# Computed substitutions in a 66-residue minibinder against Spondin-2

A loop tryptophan is the most distinctive feature of this site: a broad aromatic surface beside the edge of a β-sheet. It belongs to Spondin-2, a secreted extracellular matrix protein, here in a sequence from Pancrustacea. Every structure and every effect on binding described below is computed; none has been measured.

Target, Spondin-2: MFPWQVSLVSKIVPSPDWFVGVDSFDLCEDGNWVDNVKIQVDPLDAGTDNGLTFTAPNWPTTPQERIFRITANYPSHPAHSFHYPTLTHLPRIATFTITKASYP

Starting binder: RRSRLRELLERAKSLGRPASTLEARSGNVRIRVTASPGLGLFAAVLRIRRRSSLPPQIFDVRVELN

Predicted starting complex, target first:
């Protein structure tokens, strides 16, 4: 059983419902607290808004869908802000840096 | 993916501000989160079973757009 897992979300602002996050990252490695970890992430769509661009008007998804990863080629709509059909992968858009603080 | 991220998204909505910092804690662990511009409305969950034999610890977490 993992004693210390952290999950984090942060919304991309502005955006319809796009966010970055870390799911269940283990803060222990080999019986010790992690010291310094960098986690590069892709954008996720919350499944709640069909907007295609960072500034799109609200367009609720009905019914609500599952969270999914946005890639360079999905959604494949040409107007999507993350659509880069000539790329196999998006550039990693955000970094979570987790650092062990050394203070009392 | 899993409902943990969905749960956190709902918590993030309740914050109501473009948060630049957030703190979460459970037991002997604290997390201090800071976001760069272009990111806001965080939520964090520490999922812990019980006390650990490890000493108390604070983690600083920075999330930044690349």
């Amino acid at each position: 059983m993992f004693p210390w897992q952290v999950s984090l979300v942060s919304k991309i602002v502005p955006s319809p419902d796009w966010f970055v996050g870390v799911d269940s990252f283990d803060l222990c490695e080999d019986g010790n607290w992690v010291d310094n970890v960098k986690i590069q992430v892709d954008p996720l769509d919350a499944g709640t808004d069909n907007g295609l661009t960072f500034t799109a008007p609200n367009w609720p998804t009905t019914p609500q869908e599952r969270i999914f990863r946005i890639t360079a080629n999905y959604p494949s709509h040409p107007a999507h802000s993350f659509h880069y059909p000539t790329l196999t992968h998006l550039p990693r858009i955000a970094t979570f840096t987790i650092t062990k603080a050394s203070y009392p | 993916r899993r409902s943990r991220l969905r749960e956190l998204l709902e918590r993030a909505k309740s914050l109501g501000r473009p948060a630049s910092t957030l703190e979460a804690r459970s037991g002997n662990v604290r997390i201090r989160v800071t976001a760069s511009p272009g990111l806001g409305l965080f939520a964090a969950v520490l999922r812990i079973r019980r006390r650990s034999s490890l000493p108390p610890q604070i983690f600083d977490v920075r999330v930044e757009l690349n």

The tryptophan is the target's W33. In the starting model, binder residues V29, L54, P55, Q57 and F59 gather around it. On either side, the binder extends the target's sheet: its strand 3 pairs with the target strand from Q5 to K11, and its strand 4 pairs with the target from T95 to A101. Helix 1 of the binder covers a further patch that includes the target's F19, D23, A46 and I67.

## 1. R47→H

Binder residue R47 sits in strand 3, where its backbone hydrogen-bonds to the backbone of the target's Q5. The substitution replaces a long, charged side chain with a smaller aromatic one.

Predicted binding is essentially unchanged, and the starting design remains the best so far. H47 keeps the same backbone pairing with Q5. That contact probably tolerates the swap because it does not rely on the side chain.

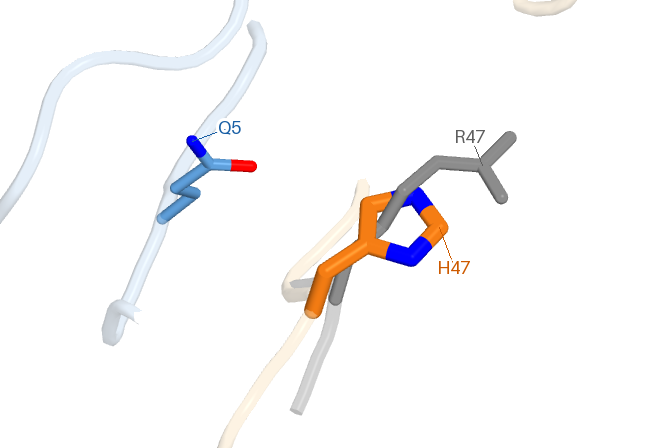
R47→H in the binder near target residue Q5, with the old side chain in gray, the new one in orange and the target in blue. Throughout, dashed lines are the polar contacts of just the one model drawn; the text goes by what most predictions agree on, which may be fewer bonds.

## 2. R6→Q

R6, in helix 1, uses its side chain to hydrogen-bond to the backbone of the target's A46 and E65, and it also lies against Q64 and I67. Glutamine is shorter and uncharged, but still polar.

The modelled interaction comes out level with the best design so far, so R6 stays. Q6 hydrogen-bonds to the backbone of the target's I67 and rests against that residue. Elsewhere, binder R4 now touches S7 and binder K13 hydrogen-bonds to Q64. The remaining polar contact may be enough to offset what the arginine gave.

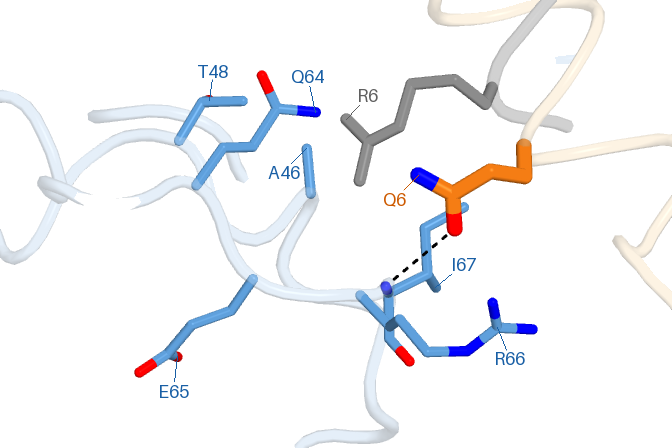
R6→Q in the binder, with target residues A46, Q64, E65 and I67 among those drawn.

## 3. R4→S

Also in helix 1, R4 forms a salt bridge with the target's D23 and a hydrogen bond to S24. Serine removes the positive charge and most of the side chain's length.

No meaningful difference in predicted binding follows, and the substitution is not carried forward. S4 hydrogen-bonds to the target's S7 and D23, while binder R50 newly meets M1 and binder V61 meets L8. The salt bridge is gone, but a small polar group still finds polar partners, which may explain the tie.

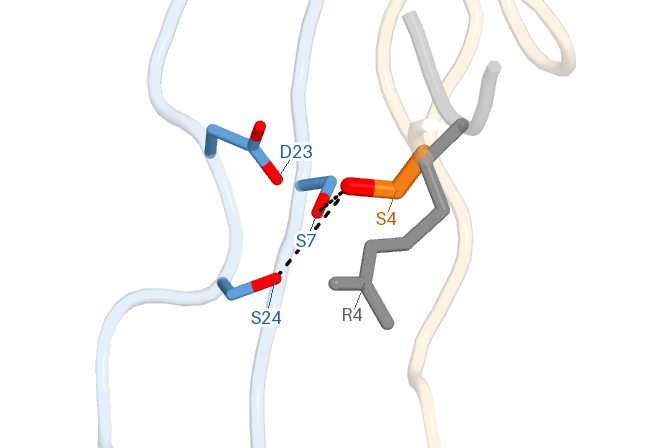
R4→S in the binder beside target residues S7, D23 and S24.

## 4. V45→K, R47→H, I48→E and I58→R

This variant combines four substitutions. V45 and R47, in strand 3, pair through their backbones with the target's S7 and Q5. I48, in the following loop, lies against W4. I58, in strand 4, pairs with the backbone of A101 and also rests against that residue.

The modelled interaction gets plainly stronger, and all four substitutions are carried forward. K45, H47 and R58 keep their backbone pairings, E48 still covers W4, and R58 now reaches the target's Y103. Binder S26 also meets W4, and R49 moves from M1 to F2 and P3, while S52 loses W4. R47→H made no difference alone, but the other three are not separated here. Three nonpolar side chains have become charged, which may suit the polar edges of this interface.

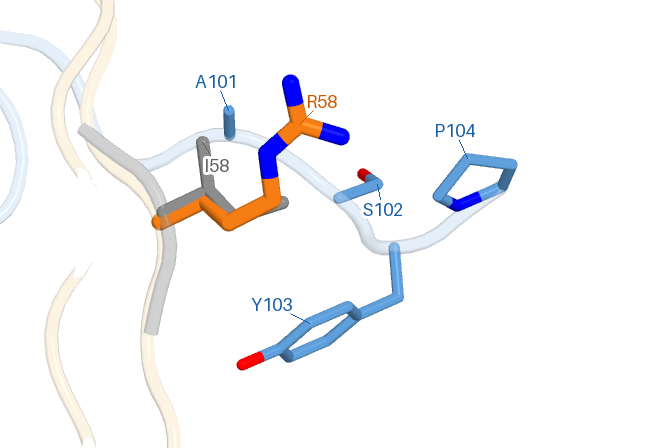
I58→R in the binder, near target residues A101 and Y103.

## 5. S26→H

S26 is in strand 1 of the binder and lies against the target's W4. Histidine offers a larger, aromatic side chain at the same spot.

The result is a tie, so S26 is retained. H26 touches W4 just as the serine did, and no other contact changes. The extra aromatic surface apparently adds little that the model rewards.

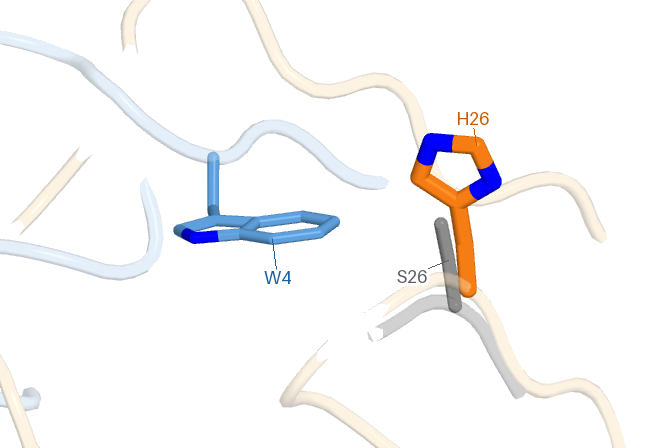
S26→H in the binder against target residue W4.

## 6. L54→A

Loop residue L54 covers the target's G31, N32 and W33. Alanine keeps the nonpolar character but gives up most of the bulk.

Predicted binding holds steady, and the best design so far keeps its leucine. A54 sits against F2 and W4 instead, away from W33. Nearby, binder P55 loses its backbone hydrogen bond to W33, S26 exchanges packing on W4 for a backbone hydrogen bond to it, and R49 leaves F2. H47 gains a hydrogen bond to Q5, and S52 returns to W4. These gains may balance the losses, though the contacts alone do not settle it.

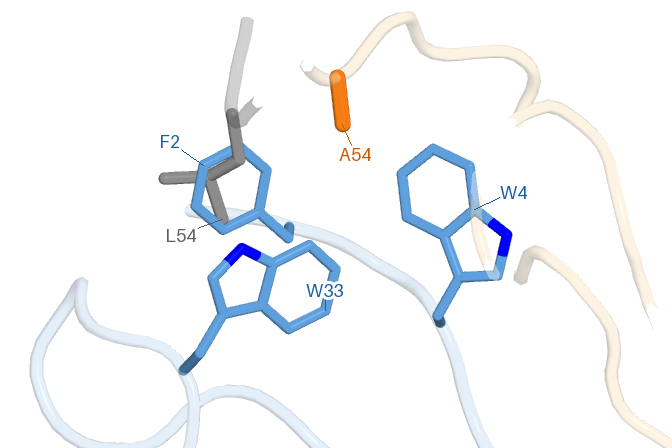
L54→A, with the old binder laid onto the new pose, near target residues F2, W4 and W33.

## 7. R49→P

R49 follows E48 in the loop after strand 3. It rests against the target's F2 and P3 and shares a backbone-to-backbone hydrogen bond with P3. Proline is compact, nonpolar and uncharged.

Here the modelled interaction becomes plainly stronger, and P49 joins the best design so far. The new residue lies against P3 and W4, without the backbone bond to P3. Next to it, H47 now touches V6 and S7 and hydrogen-bonds to S7, while L54 loses G31. A compact nonpolar residue likely suits the surface formed by P3 and W4 better than a charged one, and the added H47 contacts may contribute.

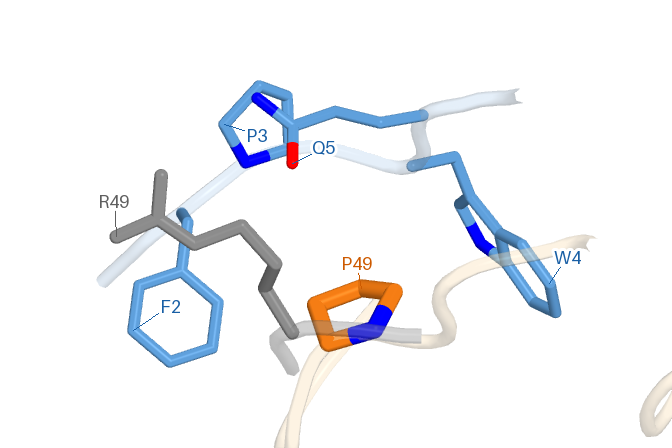
R49→P in the binder, with target residues P3 and W4 among those drawn.

## 8. R4→L, N28→D, L46→N and Q57→K

Four positions change together. R4 now hydrogen-bonds to the target's Q5 and S24. N28, in a loop, only grazes W4. L46, in strand 3, rests against V6. Q57, in strand 4, lies on W33 and K100, and its side chain hydrogen-bonds to the backbone of A101.

Predicted binding is far weaker, and none of the four is kept. L4 and N46 are left with only marginal contacts, D28 still grazes W4, and K57 stays on W33 and K100 but loses the bond to A101. Binder S26 comes away from W4, and H47 loses V6 and its hydrogen bond to S7; V61 gains L8. One possible contributor is K57, which places a positive charge beside the target's K100, but the combination cannot assign blame.

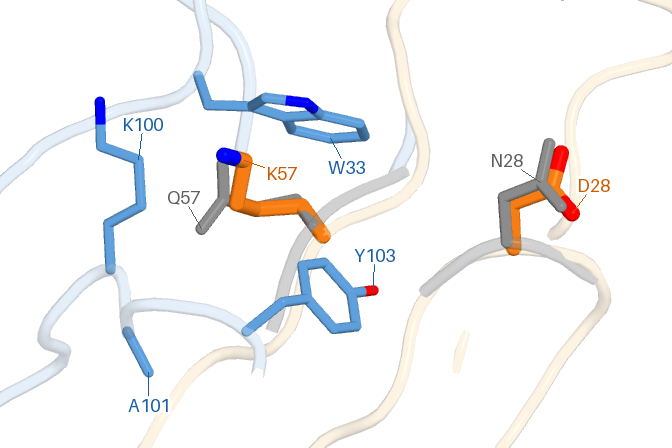
Q57→K and N28→D in the binder, with target residues W33, K100 and A101 among those drawn.

## 9. R1→H, F42→M, P55→A and L65→V

R1, at the binder's start, hydrogen-bonds to the target's S24. F42, in strand 3, lies against S10. P55 makes a backbone hydrogen bond to W33 and rests on it, and L65, in strand 4, skims I93 and A94.

Taken together, the four substitutions leave the modelled interaction about where it was, and none is carried forward. H1 has only slight contact with D23 and S24. M42 touches V9, S10 and K11 and pairs with the backbone of V9. A55 keeps its hydrogen bond to W33 but not its packing, and V65 behaves like the leucine. R4 and P18 of the binder gain S24 and K11, while L41 loses K11. Methionine is also nonpolar, which may be why position 42 accommodates it.

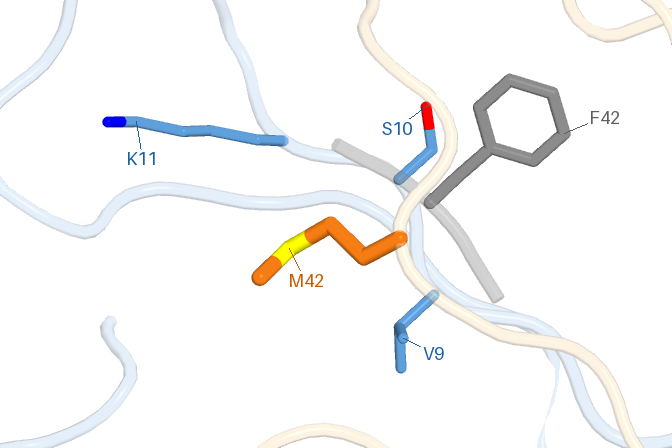
F42→M in the binder beside target residues V9, S10 and K11.

## 10. Q57→D

Position 57 now changes alone. Q57 spans the target's W33 and K100 and hydrogen-bonds through its side chain to the backbone of A101. Aspartate is shorter and negatively charged.

Predicted binding is weaker, so the glutamine stays. D57 still touches W33 and K100 and forms a salt bridge with K100, but the bond to A101 is lost. Binder P55 also leaves W33, while P49 gains F2. The new charge pair apparently does not repay the lost contacts.

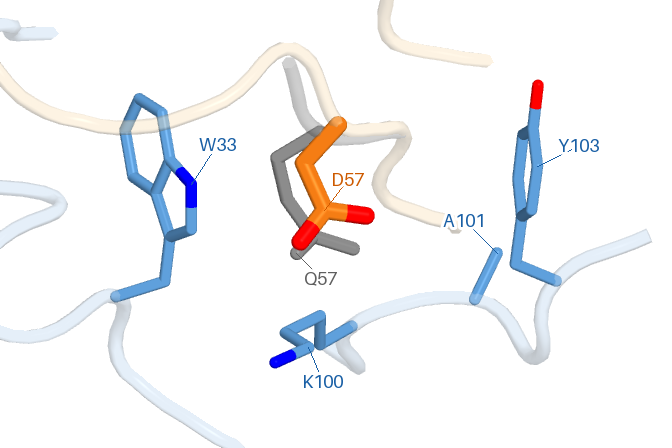
Q57→D in the binder, with target residues W33, K100 and A101 among those drawn.

## 11. L9→F

L9, in helix 1, fills a largely nonpolar patch made by the target's V9, F19, A46 and I67. Phenylalanine is bulkier and aromatic.

The two designs are predicted to bind about equally well, and L9 remains. F9 keeps V9, F19 and A46, trades I67 for D17, and leaves binder L5 without its contact to V9. Both side chains are nonpolar, which probably matters more here than their exact shape.

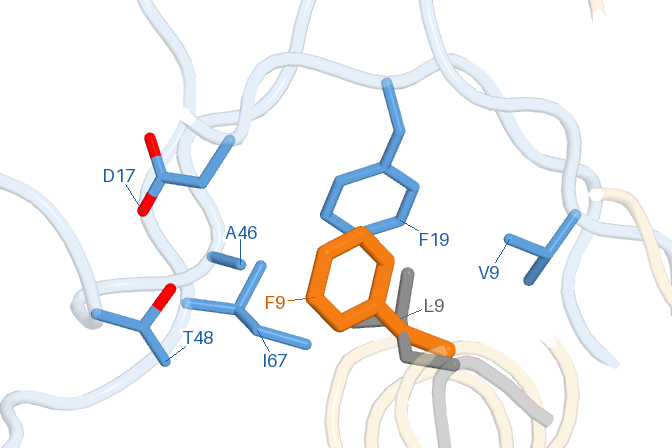
L9→F in the binder, with target residues V9, D17, F19, A46 and I67 among those drawn.

## 12. D60→N

In strand 4, D60 pairs backbone to backbone with the target's T99. Asparagine is similar in size but carries no charge.

Nothing appreciable changes in the modelled interaction, and D60 is retained. N60 makes the same pairing. The side chain's charge seems to matter little when the listed contact belongs to the backbone.

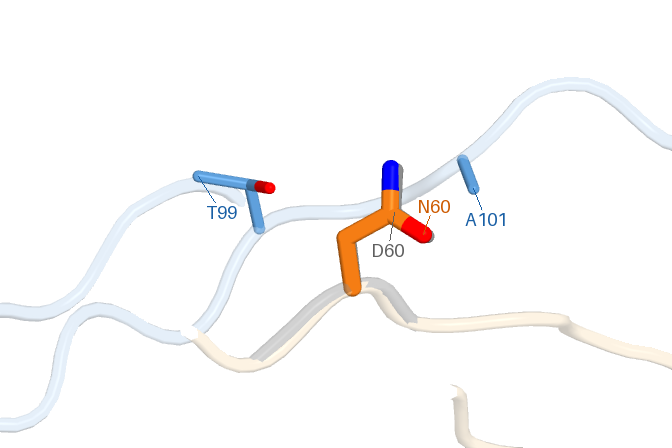
D60→N in the binder near target residues T99 and A101.

## 13. R1→M, G40→S, E48→D and N66→R

R1 hydrogen-bonds to the target's S24. G40, in strand 3, bonds through its backbone to S10 and K11, and E48 covers W4. N66, near the end of the binder, is the busiest of the four: its side chain bonds to the backbone of R92, its backbone pairs with I93, and it also contacts A94 and hydrogen-bonds to T95.

The modelled interaction is far weaker, and the best design so far is left intact. M1 makes no lasting contact, S40 keeps only the K11 pairing, and D48 still meets W4. R66 retains the I93 pairing and touches R92, but loses A94 and T95. Binder H47 and P55 also lose S7 and W33. Bringing R66 against the target's R92 sets two positive charges together, a plausible cost, though the four effects cannot be separated.

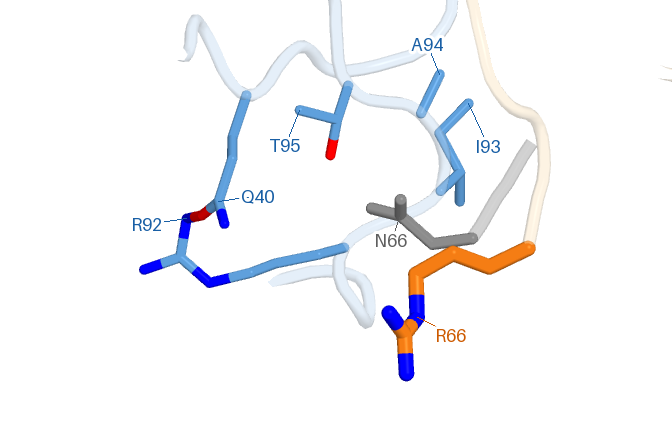
N66→R in the binder, with target residues R92, I93, A94 and T95 among those drawn.

## 14. I31→V

I31, in strand 2, makes only fleeting contact with the target's V6. Valine is slightly smaller and equally nonpolar.

Predicted binding shows no real change, and I31 stays. V31 has no lasting contact with the target, while binder S52 gains W4. So little contact was at stake that a neutral result is unsurprising.

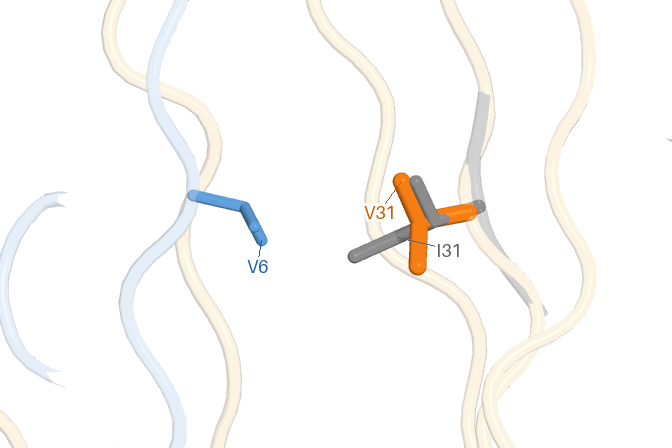
I31→V in the binder near target residue V6.

## 15. E48→M

E48 lies against the target's W4 from the loop after strand 3. Methionine is of similar length but nonpolar and uncharged.

The modelled interaction gets weaker, and E48 is kept. M48 still covers W4, and binder S52 joins it there, but S26 leaves W4, H47 leaves S7 and P49 leaves P3. Contact with the tryptophan survives, so the lost charge or the loosened neighbors may be responsible.

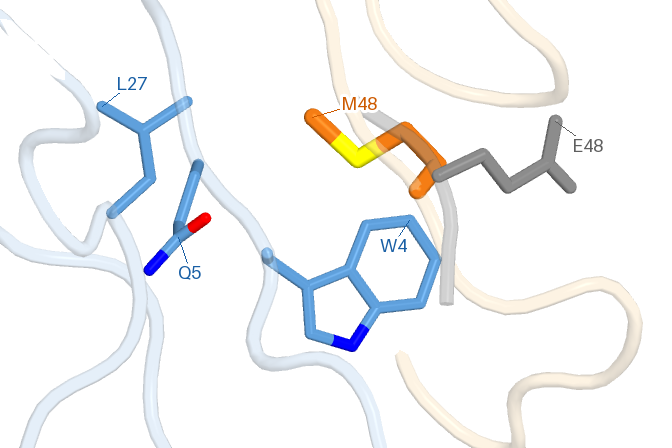
E48→M in the binder, with target residue W4 among those drawn.

## 16. R1→N, R6→Y, P56→L and L65→M

R1 hydrogen-bonds to the target's S24. R6 bonds through its side chain to the backbone of A46 and E65 and lies against Q64 and I67. P56 skims W33, and L65 skims I93 and A94.

Predicted binding is weaker, and all four original residues remain. N1 and L56 make no lasting contact. Y6 keeps I67, including a hydrogen bond to its backbone, but loses the other three partners; M65 still skims I93 and A94. Binder P55 loses W33 altogether and L54 loses C28, while P49 gains F2 and S52 gains W4. Tyrosine lacks arginine's positive charge, but this combination does not show whether that matters.

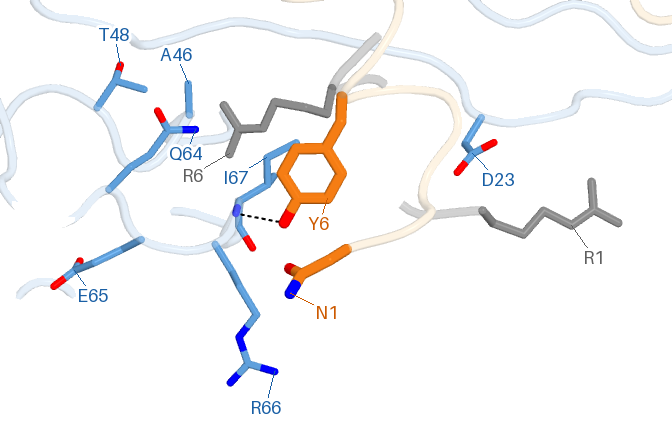
R6→Y and R1→N in the binder, with target residues D23, A46, E65 and I67 among those drawn.

## The best design overall

The best design is the one reached with R49→P. It differs from the start by V45→K, R47→H, I48→E, R49→P and I58→R, and its predicted binding is far stronger than the starting design's.

Final binder: RRSRLRELLERAKSLGRPASTLEARSGNVRIRVTASPGLGLFAAKLHEPRRSSLPPQRFDVRVELN

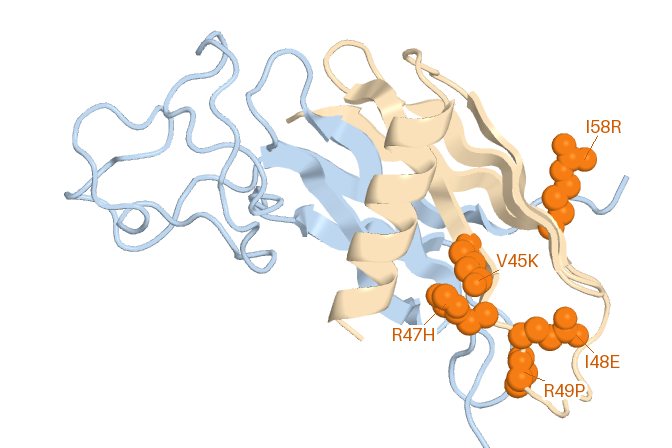
The whole final complex, with the target in pale blue, the binder in pale orange and the side chains that differ from the start as orange spheres.

## What this target wants from a binder

The predictions favor a binder that extends the target's sheet on both sides. Strand 3 pairs with Q5 to K11, and strand 4 with T95 to A101. Where a side chain points to no particular partner, as at position 60, its identity seems to matter little.

Around W33, the predictions favor glutamine at position 57. Aspartate alone weakens the modelled interaction, and lysine appears in a far weaker combination; both lose the bond to A101. Nonpolar L54, P55 and F59 complete this region, although L54 tolerates alanine.

Near W4, the predictions favor proline at 49 over arginine, and glutamate at 48 over methionine. Histidine at 47 is neutral alone in the starting design but gains contacts beside P49. Lysine at 45 and arginine at 58 arrived in a successful group, so their separate value is unknown.

In helix 1, position 9 needs a nonpolar side chain, and either leucine or phenylalanine serves. Polar residues suit positions 4 and 6, where serine and glutamine are each tolerated in the starting design. At the far end of strand 4, N66 is best left alone, since its arginine replacement belongs to a far weaker group.

Above all, avoid giving up the side-chain bond to A101, and be wary of placing positive charge against K100 or R92. The second caution rests on combined substitutions and remains tentative.